Mutations in a minibinder against endoribonuclease YbeY

The target was endoribonuclease YbeY from a Planctomycetales bacterium.

Target sequence: MDIEVNNRQQLLAVDESQICAQIRQLLAEEGVRRGEVSVAIIDDAEIHELNRIHLQHDYPTDVLSFVLERDGDFLIGEVIVSAEMALSRCCEYDWSAECELALYWIHGVLHLVGYRDKLEADVIVMRQREQHYLQRFGRDASRNAASLDRNLDRA

Starting binder sequence: RRREIEEAMEEIERAFREIARSNPDVVRASPETVEIYRRAIDILRRHLEIPEERERLAEALLESMASGGMSFILYYLLFRIVRALFRRLLRRQ

Folding the sequences together gives this model.
């Protein structure tokens, strides 16, 4: 299982090797054992460009995820998150920007694995898995950050 | 033919290595590199049923690359899509 974290921004300090290790733990727990997962950490301008090209949305977003191949325990995927969005939104939820960013890549990687969040029942499961990994990784989730009213990855 | 597929994949990987060597923020692909990706996608279409959503994303990224500079992350995504499809095709052969 090859995992790469590609930090291309300077607004928020990140520990790339720690994030790699945490993604490896998440993927192993979810039964994904083979493939390649890449997480890119960028700013609002770059994620806005991709959002415009892919979804024709002329605004930045917090997280995008792309499943390139999936077959059993084999996964090739890409998650792209905005550290700038994490910096601007963390105050809304009373936690650090690092915790907000972790929610973004946890959410994105859970999408790669196959968790959904379009139906209300799916959202409940997604939020439970997000909370599980936030706690597993020592990131105290505020009650506001764990709210079901929170919308990530607006399609 | 398998040799055509292997040569196309090799061209894609070589182009990526050359661009990635400097770890750029913006990729300004040469007309030659754009043609390498166009030929690669044409080969993939002839031999593989490409998932529709993935094909549309690859075409949009290629069009962006052909229009001028693109961020390295977008170029990397295009490269990963094309490489994954070639590896899938070689597994079938």

Every structure and outcome here was computed, and none comes from a binding measurement.

The first variant, Y76→Q, left predicted affinity about level. In the binder's fourth helix, Y76 had hydrogen-bonded to target E4, whereas the shorter glutamine only grazed target N6 and S38. Binder R80 lost some contacts while binder L61 settled against target I53, perhaps in compensation. The starting sequence remained the working design.

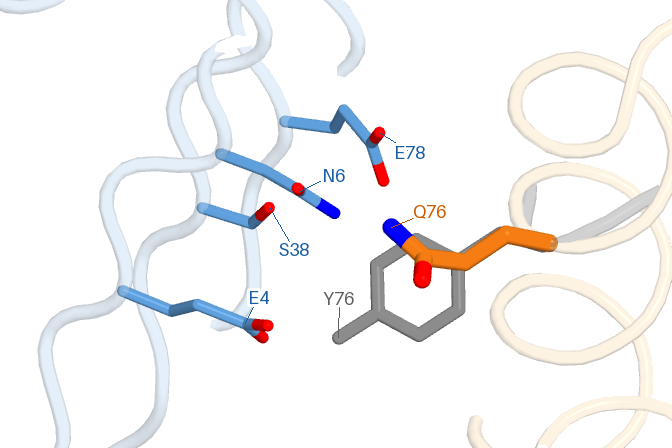
Y76→Q near target E4, N6, S38 and E78, with the old side chain gray, the new one orange and target residues blue. These views use one predicted model apiece and draw its polar contacts as dashes; the text follows the consensus of the predictions, so the two can differ.

D25→P + R80→E + A84→G came out far behind in the prediction, with no reliable binding pose. Binder loop residue D25 had paired with target R8, R80 had formed salt bridges with target E36 and E78, and A84 had made only faint contact. Putting an acid among those glutamates was a plausible problem, though the mutations were not separated.

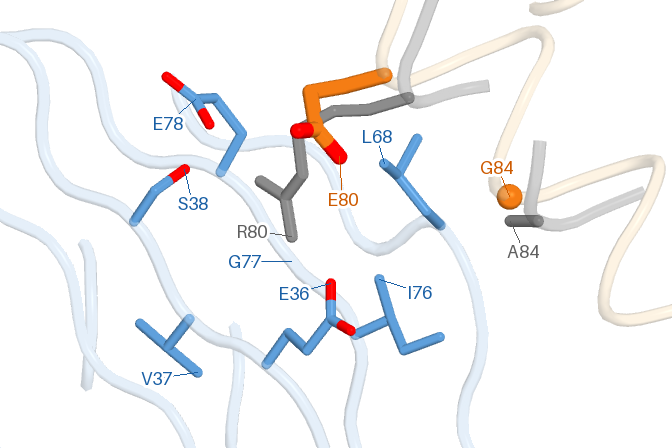
R80→E and A84→G beside target E36, L68, I76 and E78.

F72→L lowered predicted affinity. Both side chains, in helix 4, lay against target R8, but binder P24 lost its backbone hydrogen bond to that arginine, and other contacts shifted. A flat aromatic ring may support arginine better than a branched side chain does.

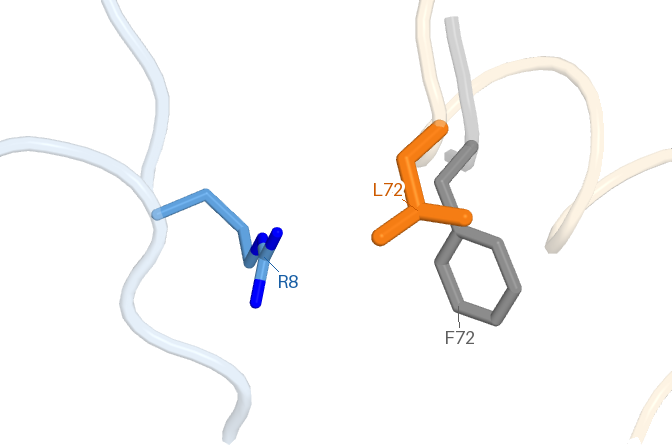
F72→L beside target R8.

R88→A also came out behind in the prediction. Old and new residues, late in helix 4, both just brushed target E69, so the contacts did not explain the drop.

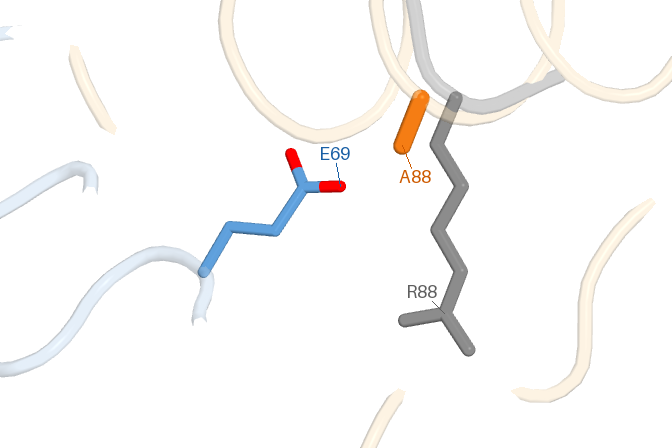
R88→A beside target E69.

With L57→F + F72→E + L74→E, predicted affinity was far lower and the model could not settle on a pose. Binder L57, in helix 3, had rested on target H54 and F66, F72 on target R8, and L74 on target E49 and L50. The new glutamates replaced hydrophobic packing with negative charge next to an acidic surface, a likely but unisolated cause.

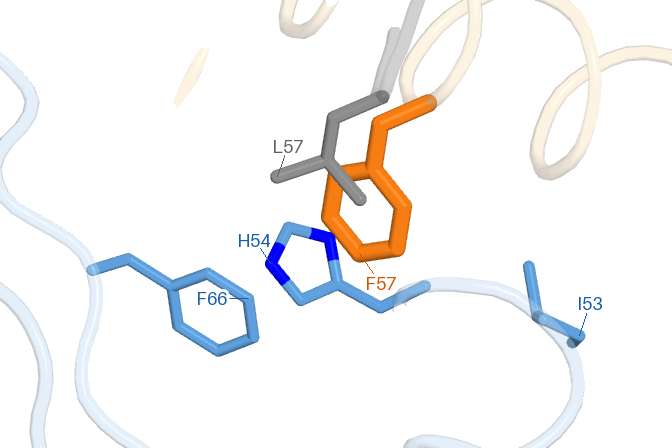
L57→F near target I53, H54 and F66.

L57→Y + F72→L + L74→A came out behind in the prediction. Tyrosine kept the packing on target H54 and F66, suggesting room for a ring there, but binder L72 and A74 scarcely reached target R8 and L50, respectively. Since F72→L was unfavorable alone, the effect of the other mutations remained unclear.

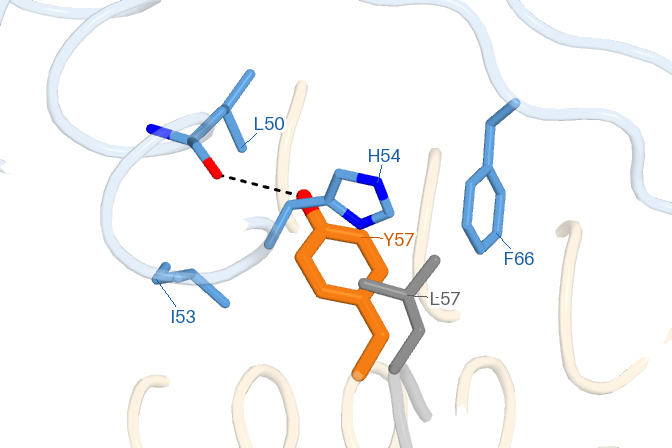
L57→Y near target L50, I53, H54 and F66.

E53→N gave far lower predicted affinity and no dependable pose. Binder E53 had no persistent contact with the target, so no lost interaction accounted for this. It may have helped stabilize helix 3, a job for which asparagine is poorly suited.

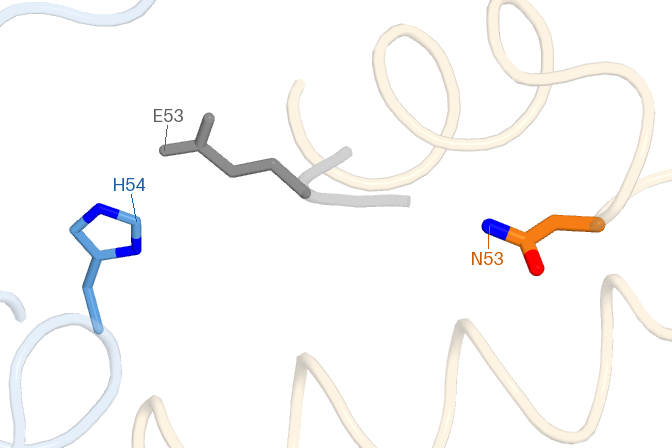
E53→N near target H54, with the variant overlaid on the earlier design's pose.

E53→H + S64→D + S71→L fell far behind in the prediction, again without a trustworthy pose. Binder S64, in helix 3, had lightly touched target I53, and loop residue S71 had sat against target E46. Leucine might crowd that spot, but replacing binder E53 could have been enough.

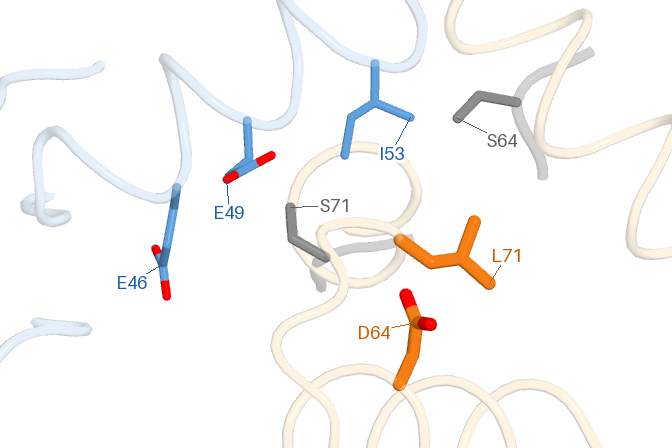
S71→L and S64→D near target E46, E49 and I53.

For F72→M, predicted affinity was lower. Methionine still lay against target R8, and no other contact changed. Together with the leucine result, this suggested that the ring offered something beyond hydrophobicity, possibly a cation–π interaction.

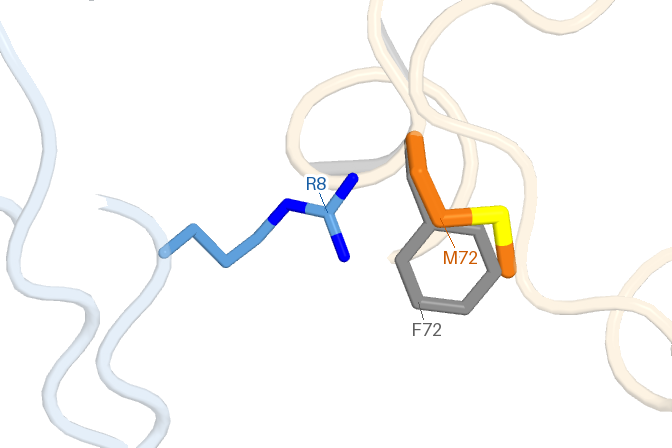
F72→M beside target R8.

E53→S + L77→F + R87→N came out far behind in the prediction. In helix 4, F77 kept leucine's contacts with target F66 and E78 and added L50. However, N87 gave up the salt bridge to target E36, and binder R80 and I81 came off target L68. Binder position 53 still had no steady partner, and no single cause could be assigned.

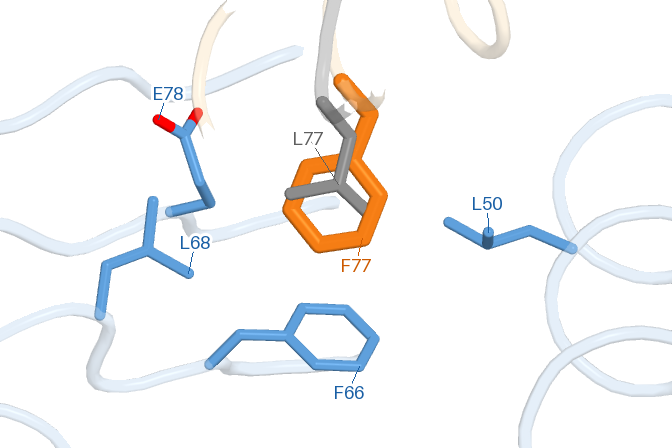
L77→F among target L50, F66, L68 and E78.

Predicted affinity was far lower for N23→D + D25→N + L57→K. The binder loop lost both the N23 hydrogen bond and the D25 salt bridge to target R8, while lysine abandoned the leucine's packing on target H54 and F66. Binder I73 moved from target R8 and A40 to E46. Loosening separate anchors together probably let the binder shift.

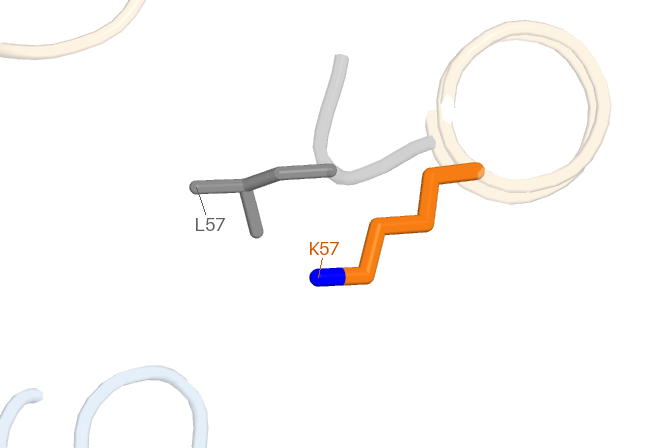
L57→K with the old binder overlaid on the new pose, where no target residue is near enough to draw.

E53→S + L57→V + I81→W ended far behind in the prediction. The shorter V57 lost target F66 and only skimmed H54, while W81, in helix 4, stayed on target L68 as isoleucine had. Binder S53 made no lasting contact. Thinner packing may have contributed, but every variant replacing binder E53 had fared this badly.

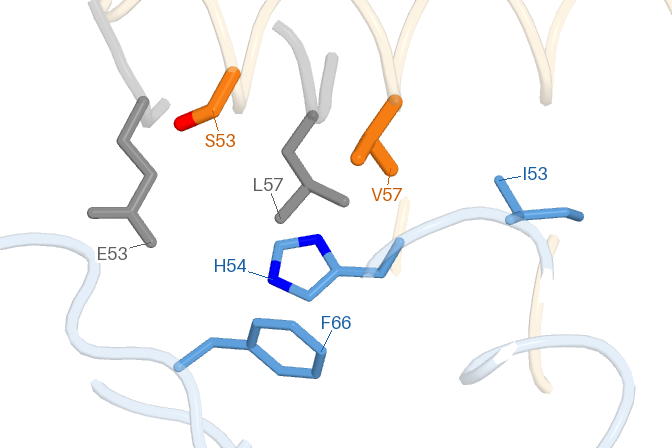
L57→V and E53→S near target I53, H54 and F66.

F72→D made predicted affinity far lower. Aspartate traded the ring's packing for a salt bridge with target R8, but also sat near the like charge of target E46. Binder N23 and P24 lost their hydrogen bonds to R8, and binder S71 left E46. The new ion pair apparently could not repay that disruption. None of the variants so far had been kept.

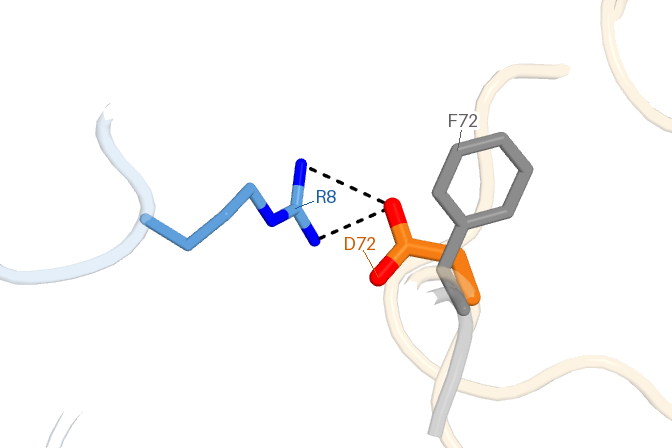
F72→D beside target R8.

Y76→R came out ahead in the prediction. Where tyrosine had hydrogen-bonded to target E4, arginine formed salt bridges with target E4 and E78 and a hydrogen bond to S38. Glutamine had brought no gain here, so length combined with positive charge was the likely advantage on these acidic strands. This variant became the working design.

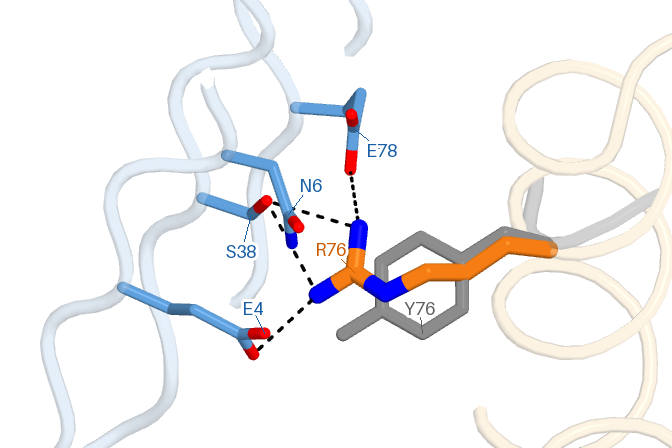
Y76→R near target E4, N6, S38 and E78.

Added to that design, R54→L + S64→E + R88→K raised predicted affinity further, and all were kept. In helix 3, L54 retained the packing on target L68 but lost arginine's hydrogen bond to its backbone. Binder E64 reached farther than serine, packing on target I53 and pairing with target R52 despite nearby E49. Binder R88, which had formed a salt bridge with target E69 in the working design, gave way to a lysine that simply lay against it. Binder A84 also gained packing on target I76. The gain could not be credited to any one mutation.

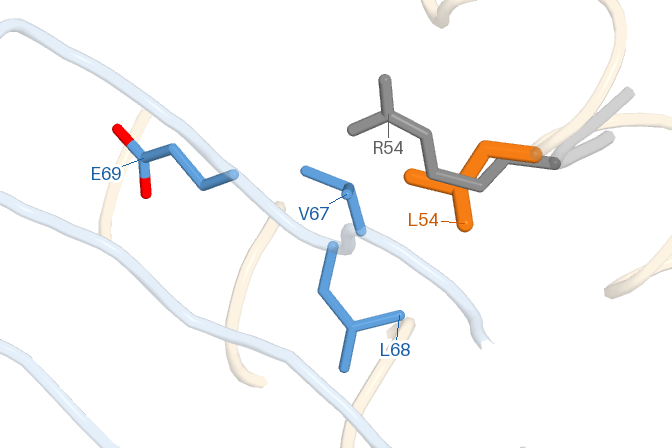
R54→L near target V67, L68 and E69.

That variant was the best overall. Carrying Y76→R + R54→L + S64→E + R88→K, it came out far ahead of the start in the prediction, with a confidently modelled interface.

Final binder sequence: RRREIEEAMEEIERAFREIARSNPDVVRASPETVEIYRRAIDILRRHLEIPEELERLAEALLEEMASGGMSFILYRLLFRIVRALFRKLLRRQ

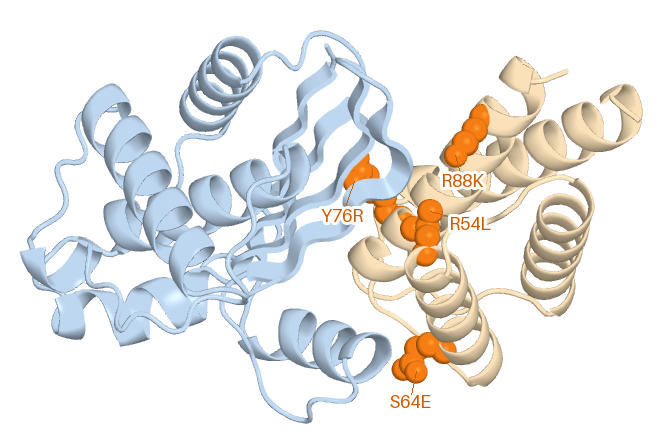
The final complex, with the target pale blue, the binder pale orange and side chains that differ from the start as orange spheres.

For this target, the predictions favored a binder whose fourth helix presented long, positive side chains to the acidic strands and the adjoining loop: R76 to target E4 and E78, R80 to E36 and E78, R83 and R87 to E36, and R91 to E69. Only the arginine at 76 was shown to help on its own. Alongside these, the best design placed hydrophobic binder residues L54 and I81 on target L68, L57 and L77 on F66, L74 on L50, and I73 on A40. Binder N23, P24 and D25 held target R8 through polar contacts, and binder E64 met target R52.

The predictions also favored keeping binder F72 and E53, although neither made a steady contact in the final model, and arginine or lysine over alanine at 88. They argued against an acid at binder position 72 and, less directly because these came in combinations, against acids at 74 or 80 and short or charged side chains at 57.